Fitting a minibinder to a STAS/SEC14 domain protein

The surface this binder covers runs from a strand and its adjoining loop across a helical face, with exposed hydrophobic side chains bordered by charged ones. It belongs to a STAS/SEC14 domain-containing protein from Hymenobacteraceae.

Target sequence: MERKELKKFNGDLFFEVQRKAANSYIFTNWVGIQTLETILLGTNQVLDMLRKEPSTGILNSNRELIGPWDDGALYMGNKWVMELNTLGVIHFAHVLAPGIYGQRSFEKFFQLAQPYLQIEVFNSNEEAESWLLS

The starting design is a helical minibinder of 82 residues: MALTLQELFDQQVKAAASFMLEHSEEDNEHWDEVSDAILDAANEAAAARKAGDDAKVYAKLEEIRQLLKDELGVETSEVVPQ

Structure prediction before any mutation:
């Protein structure tokens, strides 16, 4: 299935995206420290993929995310999820970051995003996938 | 003033991200294709930098500059080898 990676100039991966389970959902994985810019690049890739072929589910993993992502969370909650909903996304499984700052950023996103998607929170990618496939 | 490779890359990425933010609610196949090409070139520039291939880094940054300018109407600094 289609897979893409985005890298910082030093070569470090910051985002990967792939269609999973016969396009039942799109998997996203955010790695390391994020900025508004890296989040805009990654979220735009998801919109591009959905415009080419819709999917009803997203698994959004912060398992490897470090630190806060507040500006990105505000963008994602205010604009990105509206577009996801317009493009046919229904279920959004979020896998929590290990650190408290990343989790607090998620809370900001969650408060804004709730009207647009069915959002559930998990501690592992495996649990999130199980929910999306159920 | 001459920008470093890192500063040129960062400027280009910020310009692309700003365009994406401004047009995030628009379904435009051409802009999506251009965005994909910019991100592919950015990944290739990063790989070239890791490999120590400076000529390829400059070539990819120039490719991004041209895509931003010609396809998206966004000006960024000239890519000038140091």
């Amino acid at each position: 299935m289609e897979r893409k990676e985005l890298k910082k100039f030093n070569g470090d991966l910051f985002f990967e995206v792939q269609r999973k389970a016969a396009n039942s959902y799109i998997f996203t994985n955010w790695v390391g420290i994020q900025t508004l810019e890296t989040i805009l690049l990654g979220t735009n890739q998801v919109l591009d993929m959905l415009r080419k072929e819709p999917s009803t589910g997203i698994l959004n993993s912060n398992r490897e995310l470090i630190g806060p992502w507040d500006d990105g969370a505000l963008y994602m909650g205010n604009k990105w999820v509206m577009e996801l909903n317009t493009l046919g996304v229904i279920h959004f499984a979020h896998v929590l970051a290990p650190g408290i700052y990343g989790q607090r950023s998620f809370e900001k996103f969650f408060q804004l995003a709730q009207p647009y998607l069915q959002i559930e929170v998990f501690n592992s990618n495996e649990e999130a996938e199980s929910w999306l496939l159920s | 003033m001459a920008l470093t490779l890192q500063e040129l890359f960062d400027q280009q990425v910020k310009a692309a991200a700003s365009f994406m933010l401004e047009h995030s609610e628009e379904d435009n196949e051409h802009w999506d294709e251009v965005s994909d090409a910019i991100l592919d070139a950015a990944n290739e520039a990063a790989a070239a930098r890791k490999a120590g291939d400076d000529a390829k880094v400059y070539a990819k940054l120039e490719e991004i500059r041209q895509l931003l300018k010609d396809e998206l109407g966004v000006e960024t600094s000239e890519v000038v080898p140091q």

All structures and binding changes here are computed predictions, not measurements. Each variant is compared with the parent, the best design so far, and every replacement is in the binder.

What does L5K/F9Q/A46Q do to three hydrophobic binder residues that rest against target F9? It is predicted to diminish binding greatly. All three new side chains still reach that ring, but the binder shifts, and its M20 and L21 lose contacts on the helical face. The ring probably prefers nonpolar neighbours, though no single replacement can be blamed.

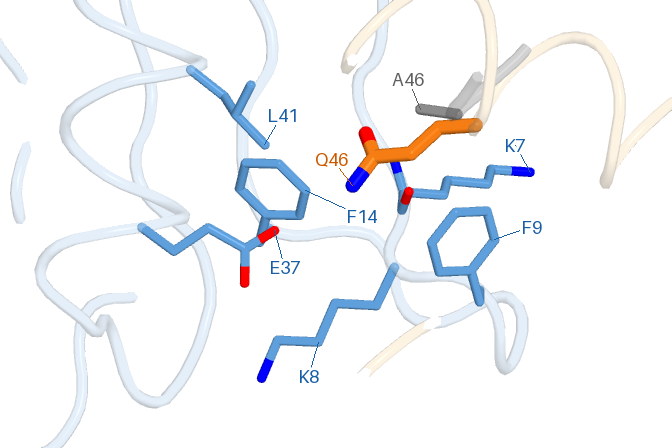
A46Q near target F9, with the old binder laid onto the new pose, the old side chain gray, the new one orange and target residues blue. In every panel, a dashed line is a polar contact in that particular model; the discussion ignores those that don't recur across predictions.

Binder Q6, in the first helix, also touches target F9, so how does Q6M fare? It is a far poorer predicted binder. No reliable pose emerges, leaving no contacts to explain the loss.

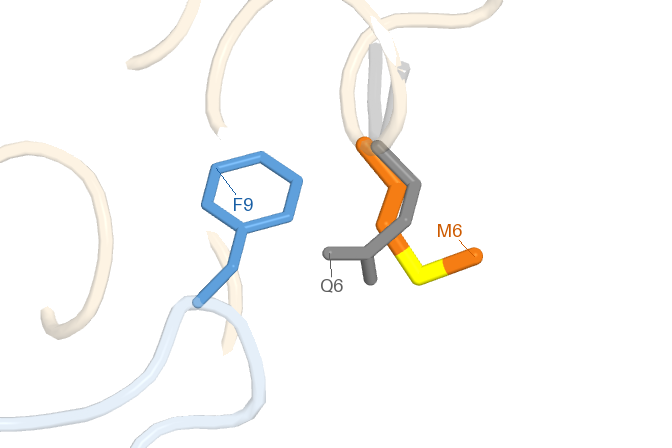
Q6M beside target F9.

What about D27L, at a binder loop residue lying against target R51? Predicted binding is essentially unchanged, and the parent stays. Leucine only grazes target N44 and R51. Binder W31 gains a hydrogen bond to target N44 while binder S24 loses its bond to target R51, perhaps an even trade.

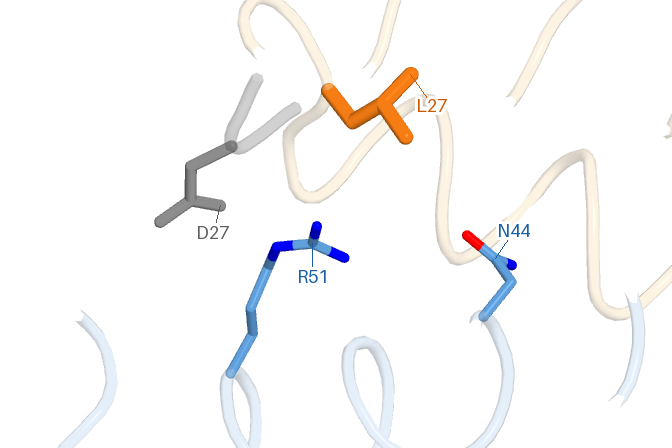
D27L with target N44 and R51.

How does L21Y affect the spot where the first helix meets target L40 and Y75? It is predicted to boost binding and becomes the parent. Tyrosine keeps both contacts and adds packing and a backbone hydrogen bond with target K79. The larger ring likely covers more of this partly hydrophobic patch.

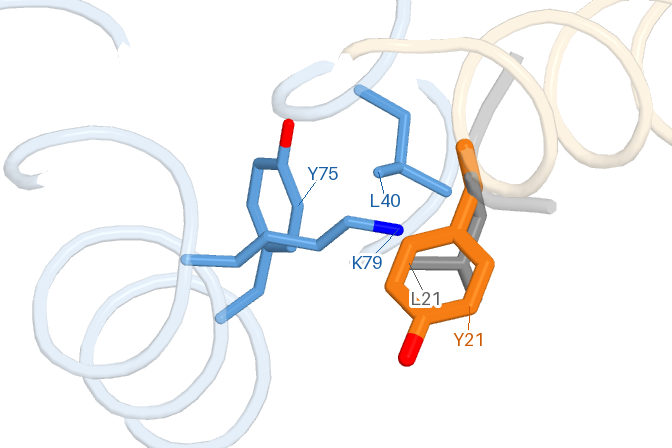
L21Y with target L40, Y75 and K79.

What follows from Q6I/D36R/R49L, given that binder Q6 and R49 touch target F9 and binder D36 forms salt bridges with target K4 and K52? The variant is far inferior by the score and cannot be placed with confidence. Arginine between two lysines may be repelled, but the other replacements could matter too.

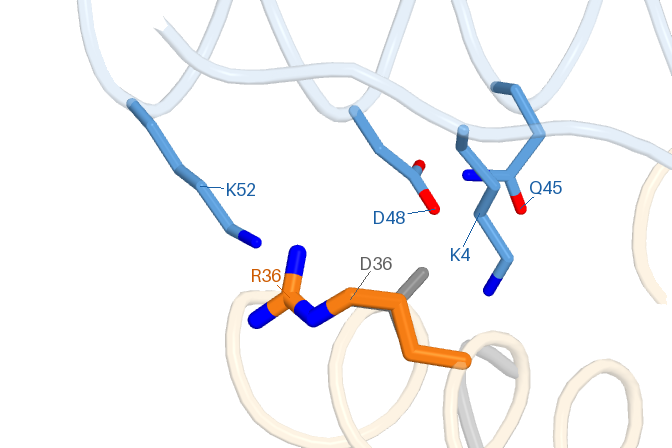
D36R laid onto the earlier pose, near target K4, D48 and K52.

In the second helix, binder D32 pairs with target R51 but sits near the like charge of target D48, so what does D32H do? It gives a poorer predicted binder. Histidine touches both residues and hydrogen bonds to the aspartate, which apparently does not repay the lost salt bridge.

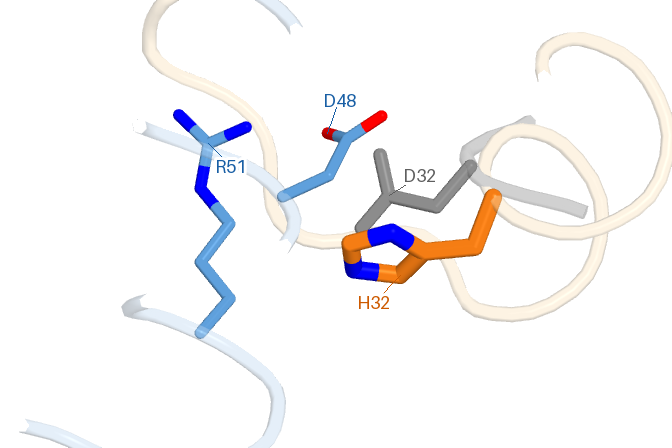
D32H with target D48 and R51.

And D32Y, at that same site beside target D48 and R51? Predicted binding falls steeply. The binder adopts another pose, with tyrosine against target P68, Y101 and R104 and hydrogen bonded to target D70. Both replacements suggest that the small acid helps hold the original arrangement.

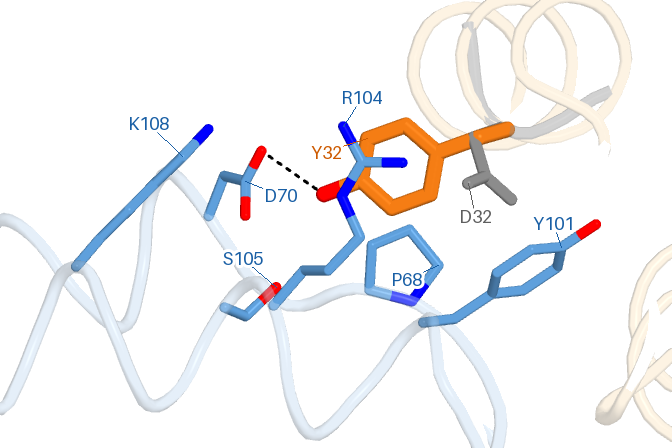
D32Y near target P68, D70, Y101 and R104, with the old binder laid onto the new pose.

What happens when R49N shortens a second-helix side chain that leans on target F9? The result is a better predicted binder and the new parent. Asparagine still touches that residue and also hydrogen bonds to its backbone, plausibly securing the target loop better than a flexible arginine can.

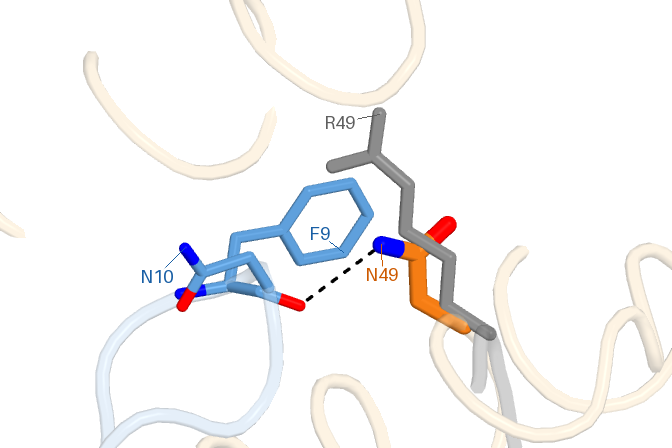
R49N with target F9 and N10.

How does F9Y/A46V/N49R play out, changing three binder residues around target F9? It is much inferior by the score. Tyrosine bonds to the backbone of target K7, but binder N43 loses its own bond there, and the restored arginine gives up the bond to target F9. Crowding may contribute, although the effects cannot be separated.

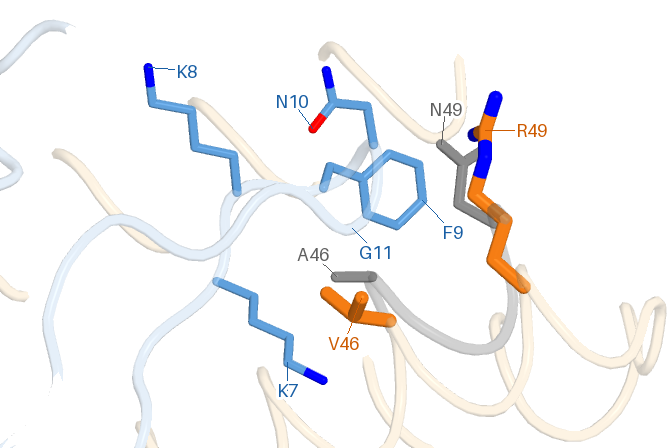
A46V and N49R along target K7 to G11.

What does L5K do alone, where the leucine touches target F9? Predicted binding holds level, so the parent is retained. Lysine keeps the contact, presumably through the hydrocarbon part of its side chain.

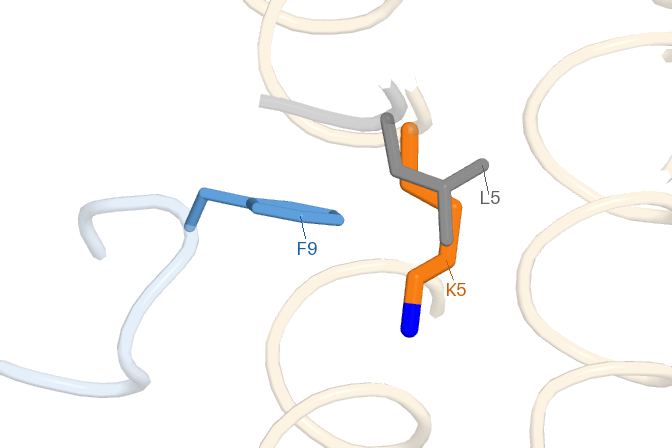
L5K beside target F9.

Does E25D matter, trimming a binder loop residue that rests on target K79? The variant is comparable by the score and is not kept. Aspartate lies against target E83 instead, with no evident net cost from the like charges.

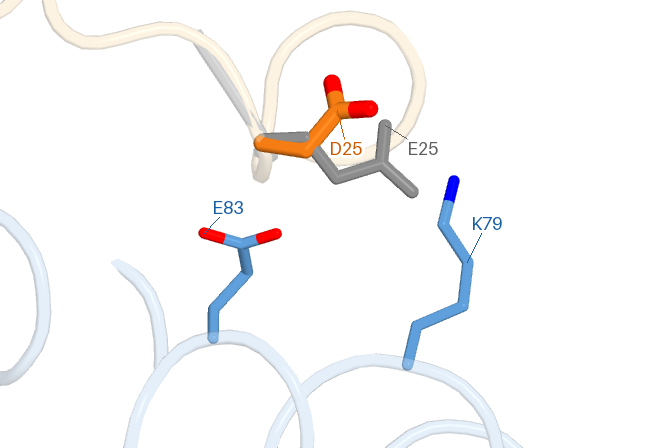
E25D with target K79 and E83.

In this parent, binder D36 pairs with target K52 and sits near target D48, so how does D36H fare? It is predicted to diminish binding sharply. Histidine merely brushes target K4 and Q45, and the missing salt bridge is the likely cause.

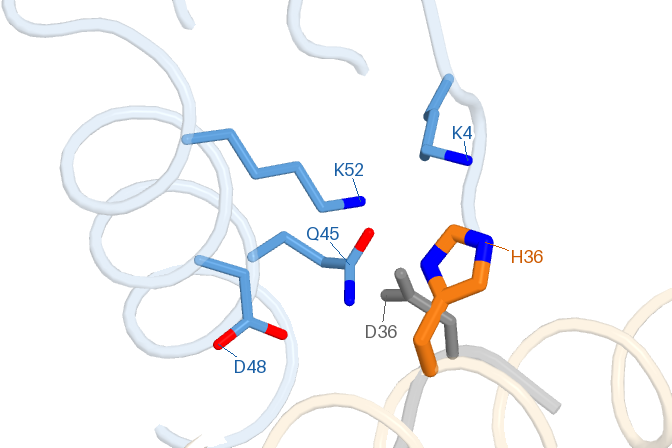
D36H among target K4, Q45, D48 and K52.

What if D36W puts a larger ring in place of that partner of target K52? This is a far poorer predicted binder too. Tryptophan settles against target E2 and K4, but packing seems no substitute for negative charge near these lysines.

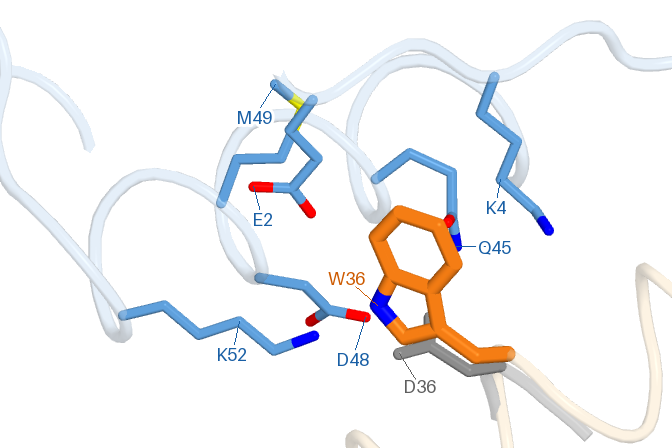
D36W with target E2, K4 and K52.

What comes of L5K/E25D/A47D, where binder L5 touches target F9, binder E25 touches target K79, and binder A47 has no consistent partner? The combination is superior by the score and becomes the parent. Binder K5 keeps its contact, D25 skims target R51 and E83, and binder D47 forms a salt bridge with target K7. That bridge is a plausible explanation, since the other two replacements are neutral separately, but A47D is not tested alone.

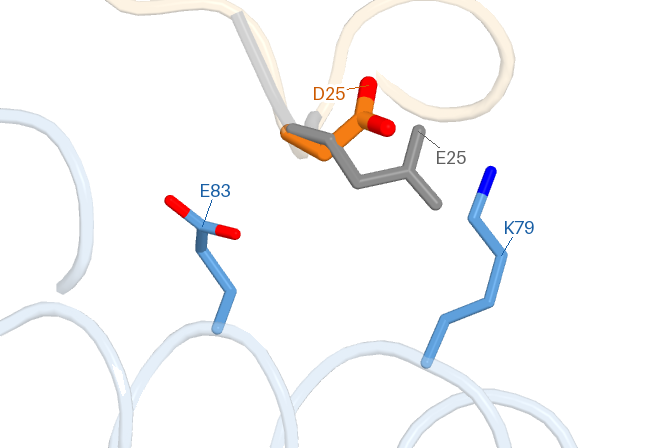
E25D, one of the three replacements, with target K79 and E83.

What does D25P/L39I/N43V do? Binder D25 is loosely engaged, L39 nestles against target L6, L41 and Q45, and binder N43 hydrogen bonds to the backbone of target E5 and K7. The variant is predicted to diminish binding. Proline touches target R51 as nearby contacts rearrange, and isoleucine keeps leucine's partners. Valine's side chain cannot hydrogen bond to the strand, which may account for part of the loss.

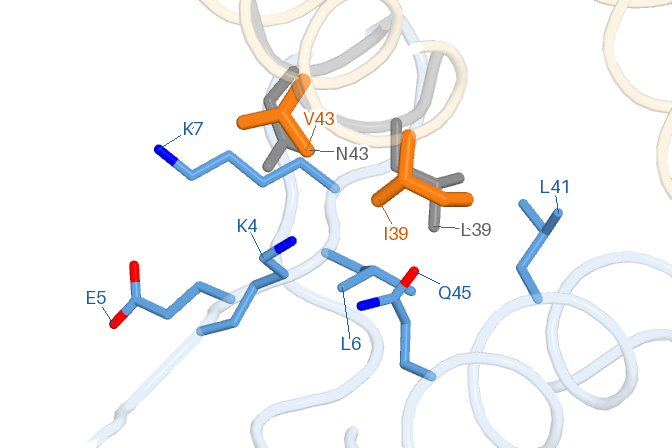
L39I and N43V with target E5, L6, K7, L41 and Q45.

How does L39F suit the leucine's place among target L6, L41 and Q45? It makes a poorer predicted binder. Phenylalanine meets the same residues, so the contacts do not explain the drop, though its shape may fit less well.

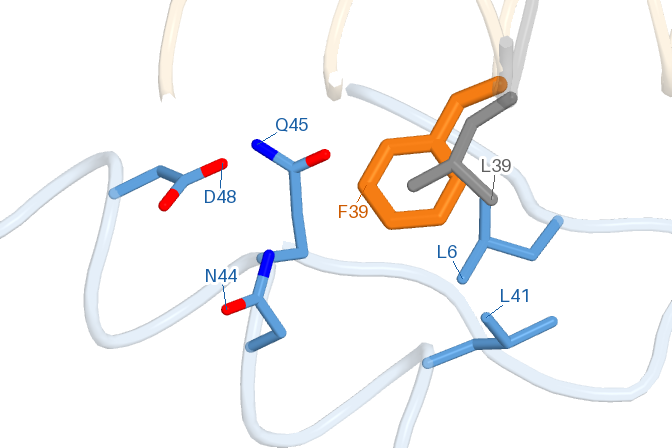
L39F with target L6, L41 and Q45.

What about F9Y/L39K/A46I, which alters that same leucine and two neighbours of target F9? By the score it is far inferior. Lysine finds polar partners, including a salt bridge with target D48, tyrosine bonds to the backbone of target K7, and isoleucine spreads across target K7 to F9. However, binder N43 and N49 lose their bonds to the backbone of target K7 and F9. The new contacts may come at the expense of more useful ones.

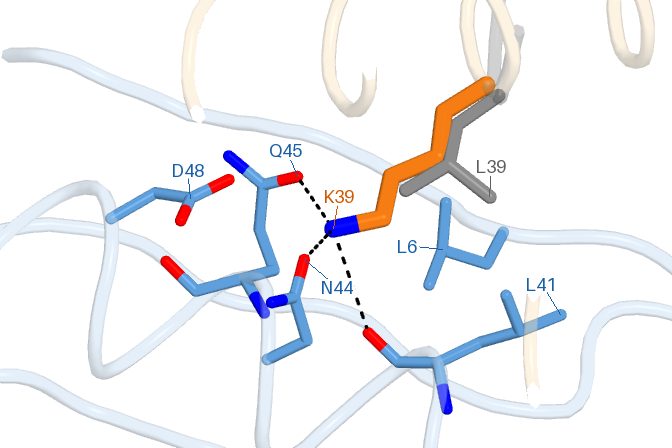
L39K with target L41, N44, Q45 and D48.

What does A46L do alone, enlarging the alanine against target F9? Predicted binding is about the same, and the parent stands. Leucine reaches target F9 and F14, but in a different pose, so this does not show that the original arrangement has room for it.

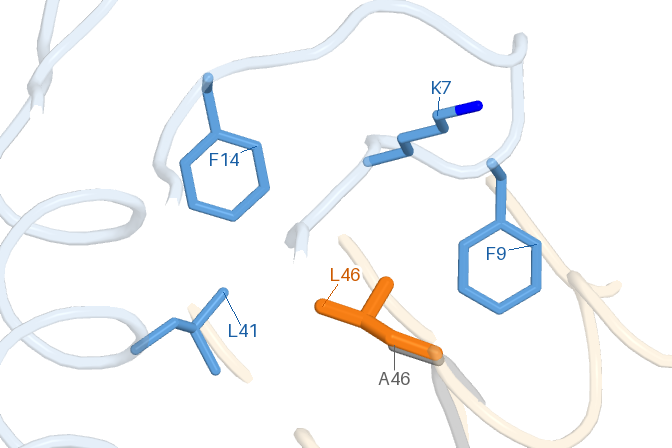
A46L near target F9 and F14, with the old binder laid onto the new pose.

The best design carries L5K/L21Y/E25D/A47D/R49N. It is a far better predicted binder than the start, with a confidently modelled interface.

Final sequence: MALTKQELFDQQVKAAASFMYEHSDEDNEHWDEVSDAILDAANEAADANKAGDDAKVYAKLEEIRQLLKDELGVETSEVVPQ

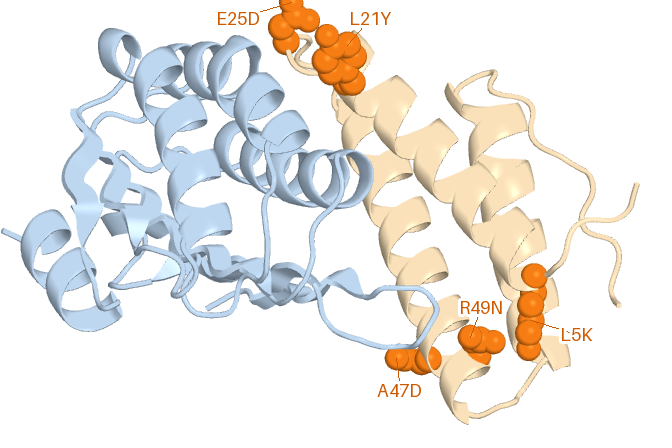
The final complex, with the target pale blue, the binder pale orange and side chains that differ from the start as orange spheres.

The predictions favor a binder that surrounds target F9 using positions 5, 6, 9, 46, 49 and 57. Position 5 accepts leucine or lysine, while binder Q6 and F9 are best left in place, and asparagine at 49 adds a bond to the target backbone. Along the target strand, the favored design has binder N43 for hydrogen bonding and L39 for hydrophobic fit. On the helical face, binder V13, A17 and M20 cover target L40 and L41, and tyrosine at 21 extends the contact to target K79.

Around this core, the predictions favor acids facing the target's basic residues: binder D32 with target R51, D36 with target K4 and K52, D40 with target K4, and D47 with target K7. They argue against trading binder D32 or D36 for rings, putting phenylalanine at 39, making several neighbours of target F9 polar at once, and adding contacts that displace existing bonds to the target backbone.